# Fitting a minibinder to a fungal lipase

How can a small helical protein grip a surface where aromatic rings, exposed backbone and charged side chains lie close together? This site on a fungal triacylglycerol lipase poses that problem to a 91-residue minibinder.

Target sequence: MTDSARKPHILAISLAHQFYFDDMFEPLLTAIKSRAKFTQVKDANSALQQLSRQPSPTAVLITDEALTQGHCRHVWSAVLRYVRSGGKAVIMGTFTGHVKPPDMKPFFAHADLPWECGSYHRTTVVLNSAAVEKGLAAKLPAQYSQKAVAVKNVAPNDAWYMADDDSVIESSVFAPTSARAFGESPVTFASVGDGKLGYIGDVNAEQGSNVVTLAMCGLL

Starting binder: MTELEKLQSIARSVLTFGVMLARQNVNDPKQEEAVEALINILDEEQGGGVKDVVINSEDGREVYDKVDESVDKMTEEQAKEAIKKLSPFLQ

Structure prediction before any mutation:
Amino acid sequence: MTDSARKPHILAISLAHQFYFDDMFEPLLTAIKSRAKFTQVKDANSALQQLSRQPSPTAVLITDEALTQGHCRHVWSAVLRYVRSGGKAVIMGTFTGHVKPPDMKPFFAHADLPWECGSYHRTTVVLNSAAVEKGLAAKLPAQYSQKAVAVKNVAPNDAWYMADDDSVIESSVFAPTSARAFGESPVTFASVGDGKLGYIGDVNAEQGSNVVTLAMCGLL
Amino acid sequence: MTELEKLQSIARSVLTFGVMLARQNVNDPKQEEAVEALINILDEEQGGGVKDVVINSEDGREVYDKVDESVDKMTEEQAKEAIKKLSPFLQ
């Protein structure tokens, strides 16, 4: 900590970058760039070079599903080495819209997490303040609606947001039913080694999820 | 971005949300229509086989591989037309 004035560095690993990503995430990308140096890499060699740099990135965004695929396994291993050494990585972006659902379980198993594909629906999720440091919790939305793919088998203290007893599955076709699903969360942030791995299952880049992404990156 | 690359992105997304809804036994007619439209378009353009894989696949991974293969065989003009035909079914 010899220079607290040094600007944070956010690395986005976008090995399956989608044509609509920049437009969809424009508010988040603008917010990141106003607070941090932002580097986006779209190939494996560039990702590996950035992960090995000193000083290492403040946080890593995994913006799509590419790291779930076998030919990218070595990049996922490098991300996990970075995380286990104290880094922060957040799985977000187009991951949930493009991942093969059966691939989620082995993907998270490489991080020693029991997460796998959970429910997919729109509901209002509520901040689990027990999972978030007090100062940071005050800066986060108390609740927000999102359409999201949850992960299941989530430890309570790793779930930043969850459905509560009042949360319903929102539908324009069917009557609302309860969205409460214990052990599931669309917004998780868990210890992996000395670092943290986050998952944001939002499929629509909701403003609440963008604020959460900033928080997980240490930019709030 | 080429039309083929756009179609691959669209097809992956249509399949992924369809599979996620099917895994939780949720009846979503719009998403089912989108999946069916994708499969019909691919079978028409590339001589069939996609429906057979969909019917016989146990966990959906083979469906993804077959769809990727079918899209990869398309020309830019075929991909452009497929996107146009899919447009009414997309969310």

All structures and effects on binding described here are computed by a model, not measured. Each mutant is made from the running best, initially the starting binder, and compared with it.

## L21G

Problem: What happens when L21G removes a side chain from the binder's first helix?

Solution: Predicted affinity decreases sharply. Leucine rests against target Y120, and with glycine the model cannot place the binder reliably. Lost nonpolar contact and a more flexible helix are both plausible causes.

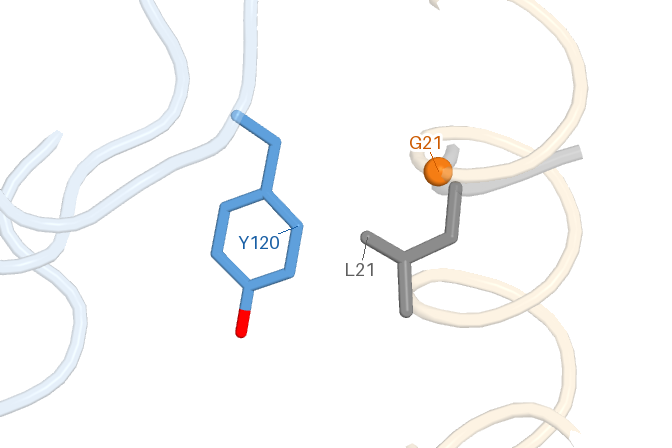
L21G beside target Y120, with the old side chain gray, the new one orange and target residues blue. Only one of the repeated predictions is pictured each time, with dashes for its possible hydrogen bonds; the text counts only contacts that most of the models share.

## R12N/R23E/R61D

Problem: How does R12N/R23E/R61D, replacing arginines in helices 1 and 4, fare?

Solution: It is predicted to be strongly deleterious. R12 and R61 form salt bridges with target E65 and D103 respectively, while R23 touches target P101. The mutant has no dependable binding geometry. Broken ion pairs and repulsion from target D103 could explain this, but no mutation is isolated.

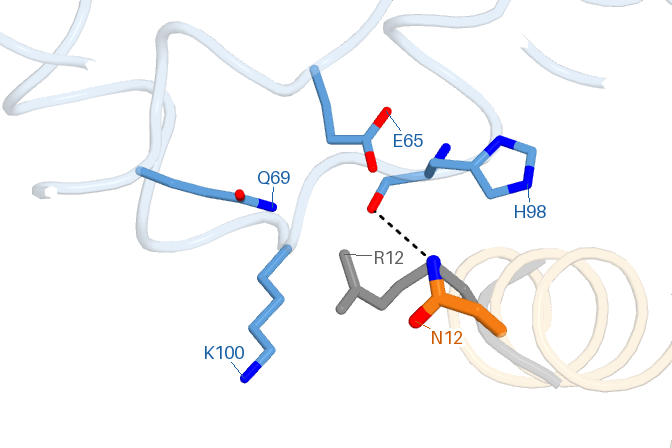
R12N with target E65, Q69, H98 and K100.

## S13F/N27L/Y64D

Problem: What follows from S13F/N27L/Y64D, in helix 1, a loop and helix 4?

Solution: A large predicted loss follows, with the binder's placement uncertain. Originally S13 grazes target G97 and H98, N27 grazes target F174, and Y64 lies against target K100. Phenylalanine may crowd the interface and aspartate gives up a ring, though their effects cannot be separated.

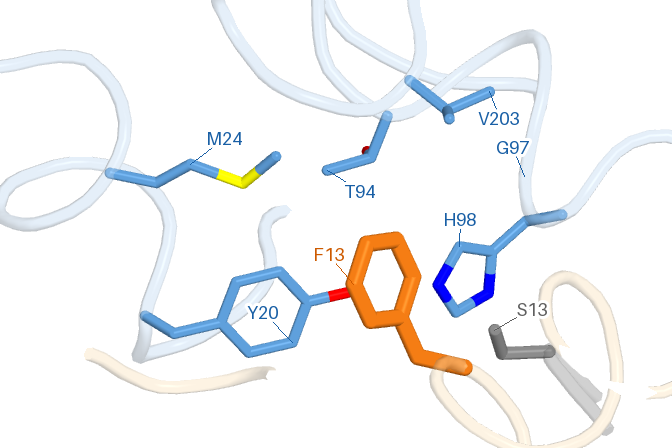
S13F among target Y20, M24, T94, G97, H98 and V203.

## F17L

Problem: What does F17L, trading a ring for a branched chain in helix 1, do?

Solution: Predicted affinity increases greatly, and this mutant becomes the running best. Leucine keeps the contacts with target G97 and Y120 but no longer reaches target V203. The binder shifts: S13 gains a hydrogen bond to the backbone of target G97 and T16 meets target P101, while S9 releases target F19 and H98. The smaller side chain may let the helix seat more comfortably.

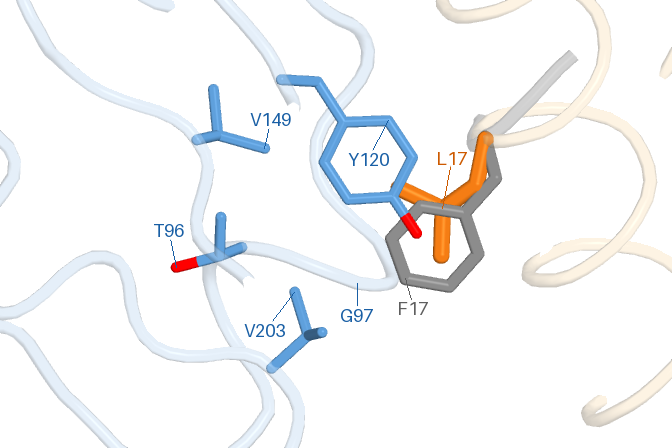
F17L with target T96, G97, Y120, V149 and V203.

## L21S

Problem: How does the small polar side chain of L21S suit helix 1?

Solution: The mutant is predicted to bind far worse. In the running best, leucine contacts target F174; with serine, no convincing complex emerges. Together with the glycine result, this suggests that the nearby target rings need a sizeable nonpolar partner.

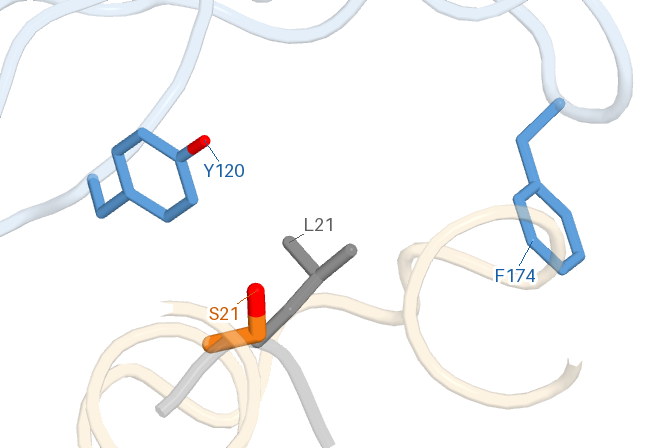
L21S beside target Y120 and F174.

## K6L

Problem: What is the effect of K6L, which removes a charge early in helix 1?

Solution: It is predicted to be beneficial and joins F17L in the running best. Both side chains meet target F19, but leucine probably suits the ring better because it carries no charge needing water. Elsewhere, loop residues K30 and Q31 engage target T177 and A175 respectively.

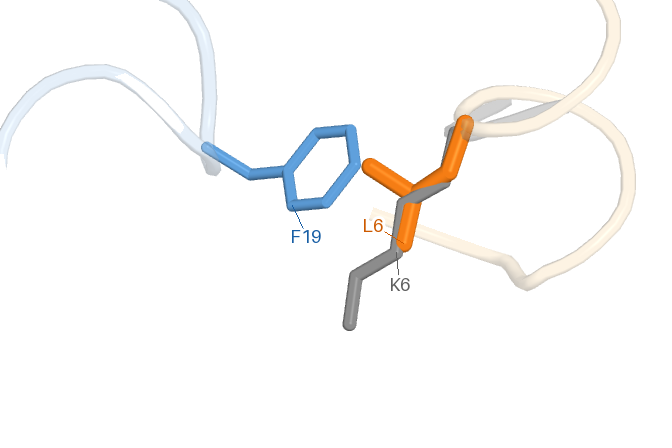
K6L beside target F19.

## L17F

Problem: With leucine at position 6, what does the reversion L17F do?

Solution: Predicted affinity decreases. The ring reaches target V203 again, but S13 loses its packing against target H98, and M20 leaves target C117. The extra reach appears to come at its neighbours' expense.

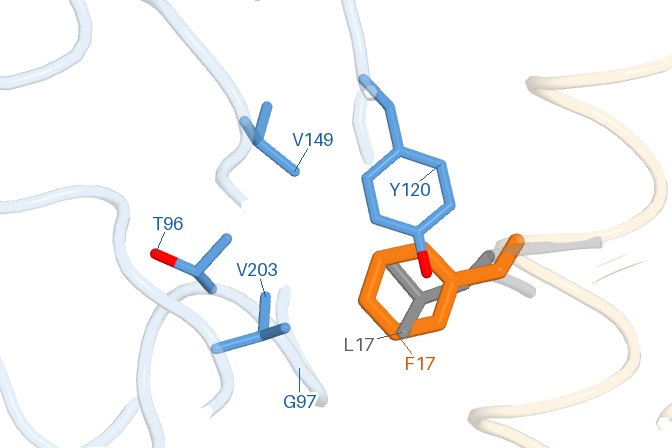
L17F with target T96, G97, Y120, V149 and V203.

## M20G

Problem: How does helix 1 respond to M20G?

Solution: The mutant is much less likely to bind, by the model. Methionine spans target P101, C117, Y120 and V149, whereas glycine makes no lasting contact. This probably leaves a largely nonpolar patch uncovered and may also loosen the helix.

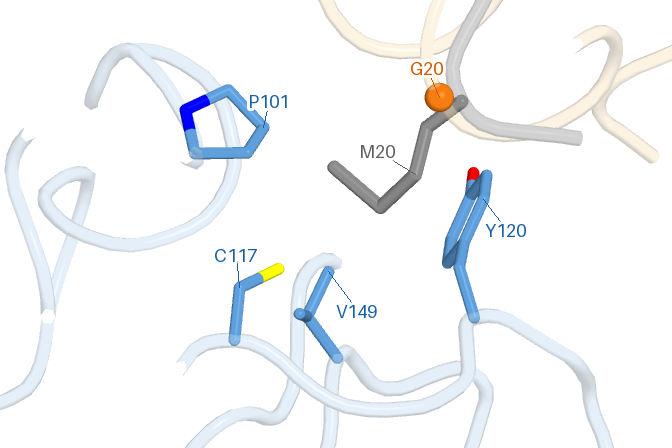
M20G among target P101, C117, Y120 and V149.

## P88D

Problem: What happens when P88D puts an acid in helix 5?

Solution: The predicted loss is large. Either residue only brushes target S172 and V173, so local contacts do not explain it. Farther away, L21 loses target Y120 and Q31 loses its hydrogen bond to target A175.

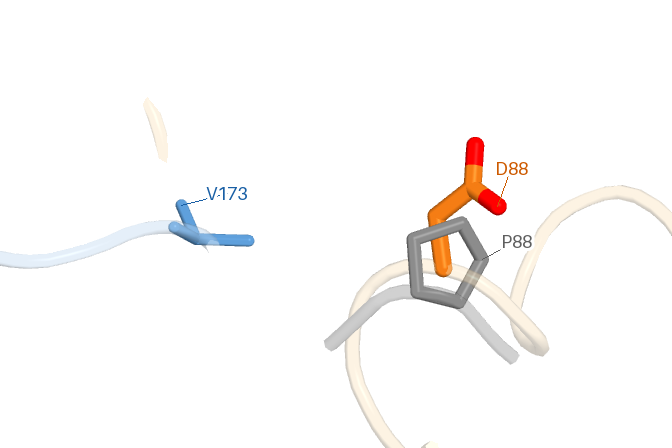
P88D beside target V173.

## P88Q

Problem: What about P88Q, an uncharged amide at the same position?

Solution: It is predicted to be neutral, and proline stays. Glutamine likewise skims target S172 and V173. Proline thus seems dispensable, and aspartate's penalty may reflect its charge or shape.

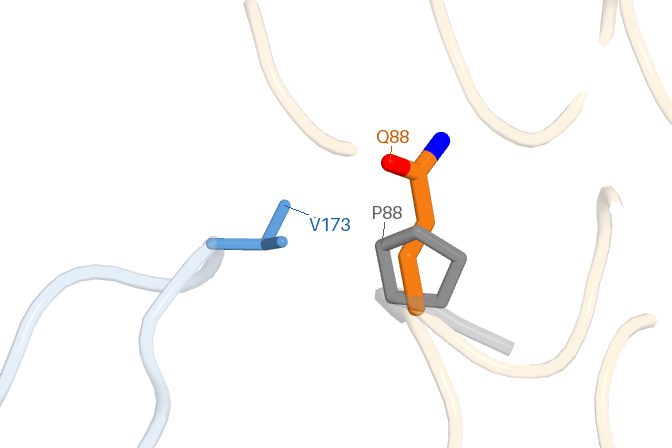
P88Q beside target V173.

## I10Q

Problem: How does I10Q, making helix 1 more polar, compare?

Solution: It is predicted to bind worse. Isoleucine sits against target F19, while glutamine finds no consistent partner. An amide is presumably a poorer cover for that ring.

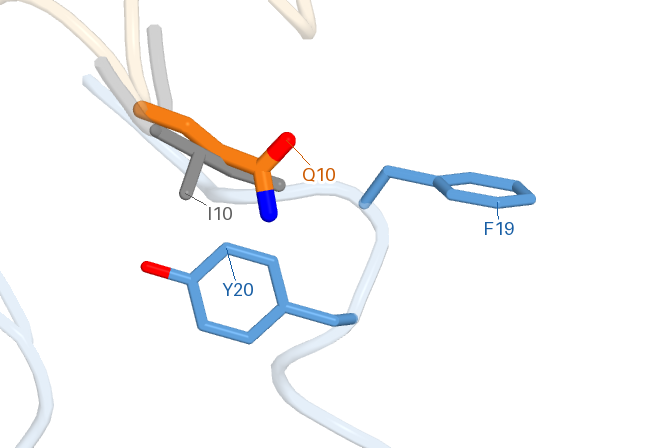
I10Q beside target F19 and Y20.

## Q24Y

Problem: What does Q24Y, adding a ring late in helix 1, produce?

Solution: It produces a large predicted loss. Glutamine touches target Y120 and hydrogen-bonds to its backbone; with tyrosine, the binding arrangement is unresolved. The rigid ring may be too bulky and unable to reproduce that bond.

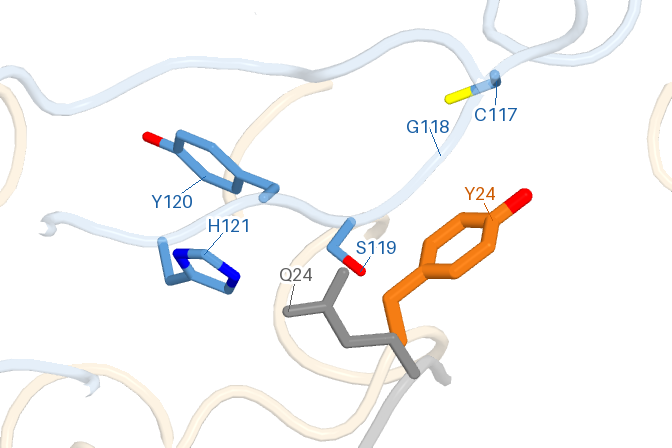
Q24Y with target C117, G118, S119, Y120 and H121.

## L17F/G60H/P88K

Problem: How does L17F/G60H/P88K, spanning helix 1, a loop and helix 5, fare?

Solution: Predicted affinity decreases steeply, and the model offers no trustworthy placement. In the running best, G60 only lightly meets target P102, as P88 does target S172 and V173. L17F is unfavorable alone, but the share of each mutation here is unknown.

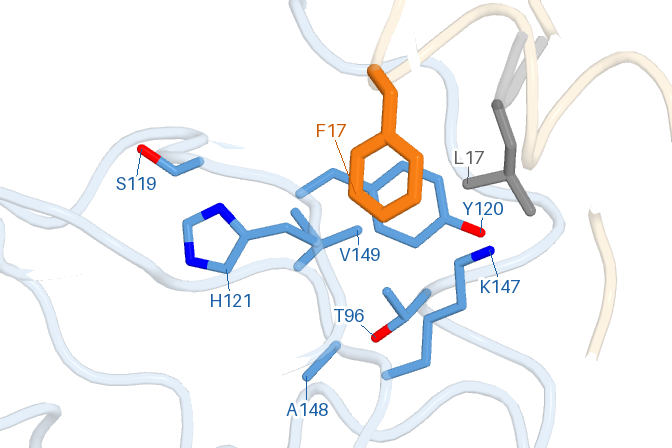
L17F, with the mutant laid onto the earlier design's pose, near target T96, Y120, K147 and V149.

## L17W

Problem: What does the double ring of L17W do in helix 1?

Solution: It is predicted to be strongly deleterious. Tryptophan keeps leucine's partners, reaches target V203 and hydrogen-bonds to the backbone of target T96. Yet, as with phenylalanine, S13 and M20 lose packing against target H98 and C117 respectively. Bulk here seems to disturb the helix's fit despite the added contacts.

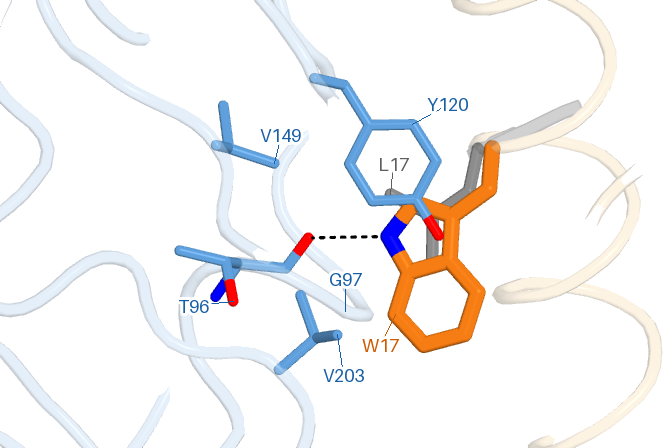
L17W with target T96, G97, Y120, V149 and V203.

## K30H

Problem: What is the effect of K30H in the loop after helix 1?

Solution: Predicted affinity is about unchanged, so lysine stays. Histidine preserves the contact with target T177, suggesting some tolerance here, although N25 slips off target F174.

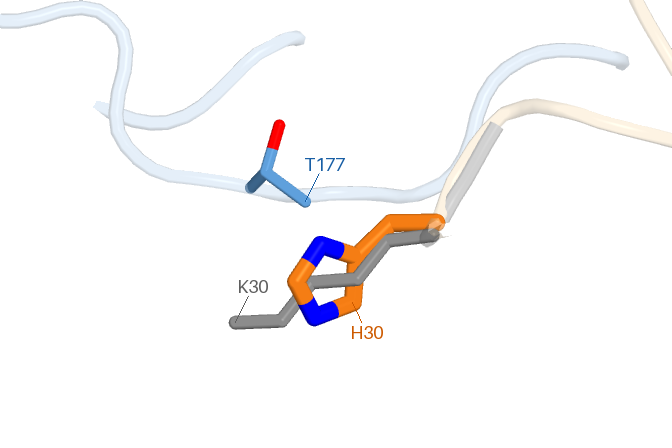
K30H beside target T177.

## L6K/L17F/R23I

Problem: What happens with L6K/L17F/R23I, two reversions and a new isoleucine in helix 1?

Solution: The mutant is predicted to bind far worse. K6 still meets target F19, F17 adds target T96 and V203, and I23 grazes target P101 where arginine has no stable contact. The binder shifts, restoring the R12 salt bridge to target E65 but separating S13 from target G97 and H98, and L21 from target F174. The reversions probably contribute; the role of R23I is unclear.

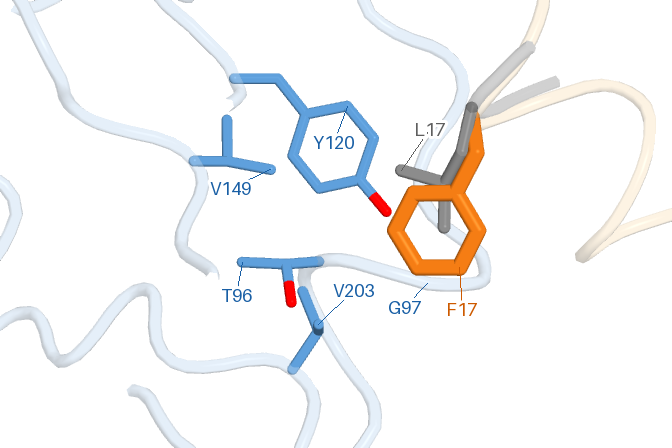
L17F in the triple mutant, with target T96, G97, Y120, V149 and V203.

## L6M/N25Y/L90M

Problem: How does L6M/N25Y/L90M, altering helices 1 and 5, compare?

Solution: It brings a predicted gain, and all three mutations enter the running best. M6 keeps target F19, while Y25 reaches target I169 as well as F174. M90 retains a backbone hydrogen bond to target K147 but loses leucine's contact with target Y120. Tyrosine's broader nonpolar surface may help, though no mutation can be credited alone.

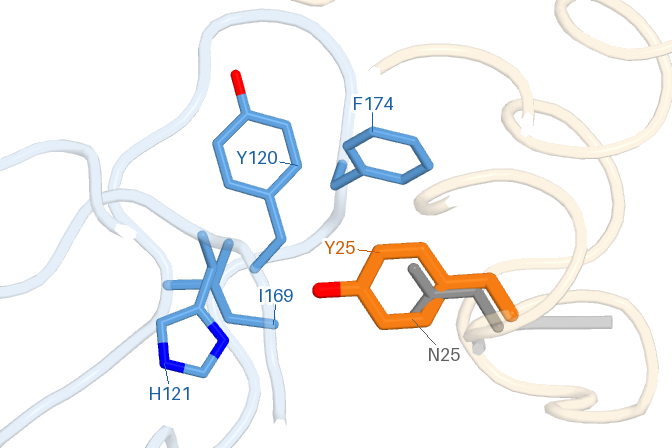
N25Y with target Y120, H121, I169 and F174.

## M6K/S9T/M20Q

Problem: What follows from M6K/S9T/M20Q, all in helix 1?

Solution: The combination is predicted to be neutral and is not carried forward. K6 stays on target F19, and T9 joins it, giving up serine's hydrogen bond to target Q18. Q20 keeps target P101 and Y120, exchanging target C117 and V149 for a hydrogen bond to the backbone of target G118. Gains and losses may cancel.

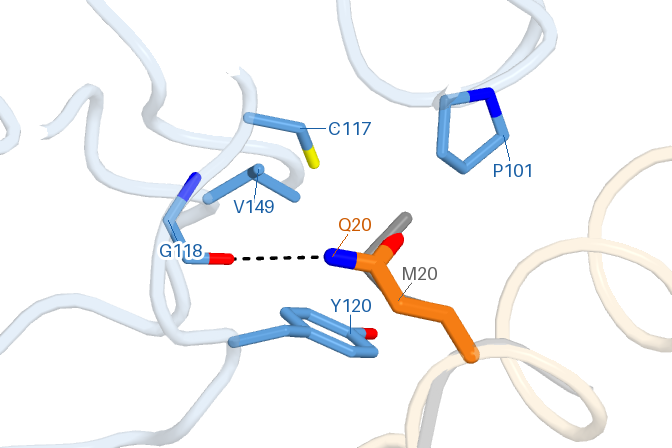
M20Q with target P101, C117, G118, Y120 and V149.

## K6M/F17L/N25Y/L90M

The best design overall carries K6M/F17L/N25Y/L90M. It is predicted to bind far better than the starting binder, and the model is confident in its interface.

Final sequence: MTELEMLQSIARSVLTLGVMLARQYVNDPKQEEAVEALINILDEEQGGGVKDVVINSEDGREVYDKVDESVDKMTEEQAKEAIKKLSPFMQ

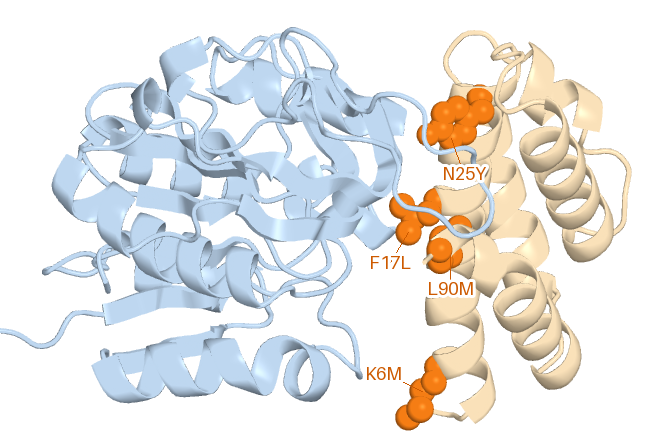
The final complex, with the target pale blue, the binder pale orange and side chains that differ from the start as orange spheres.

## What does this target want from a binder?

The predictions favor a first helix with a nonpolar face of carefully matched size. Leucine at position 17 suits target G97 and Y120, and L21 lies against target Y120 and F174. Position 20 favors a long side chain reaching target P101 and Y120: methionine, or glutamine in the one combination tried. Target F19 is served by I10 and by leucine or methionine at position 6, while Y25 beside target I169 and F174 belongs to a favorable combination.

Polar contacts frame this face. S13 and Q24 hydrogen-bond to the target backbone at G97 and Y120 respectively. In helix 4, R61 pairs with target D103, D65 and D68 pair with target K100, and Y64 covers target K100 through P102, although none of these helix 4 positions is tested alone.

The predictions disfavor aromatic bulk at binder positions 17 and 24, glycine at 20, glycine or serine at 21, glutamine at 10 and aspartate at 88. At position 17 especially, they favor the side chain that lets its neighbours fit over the one that touches most.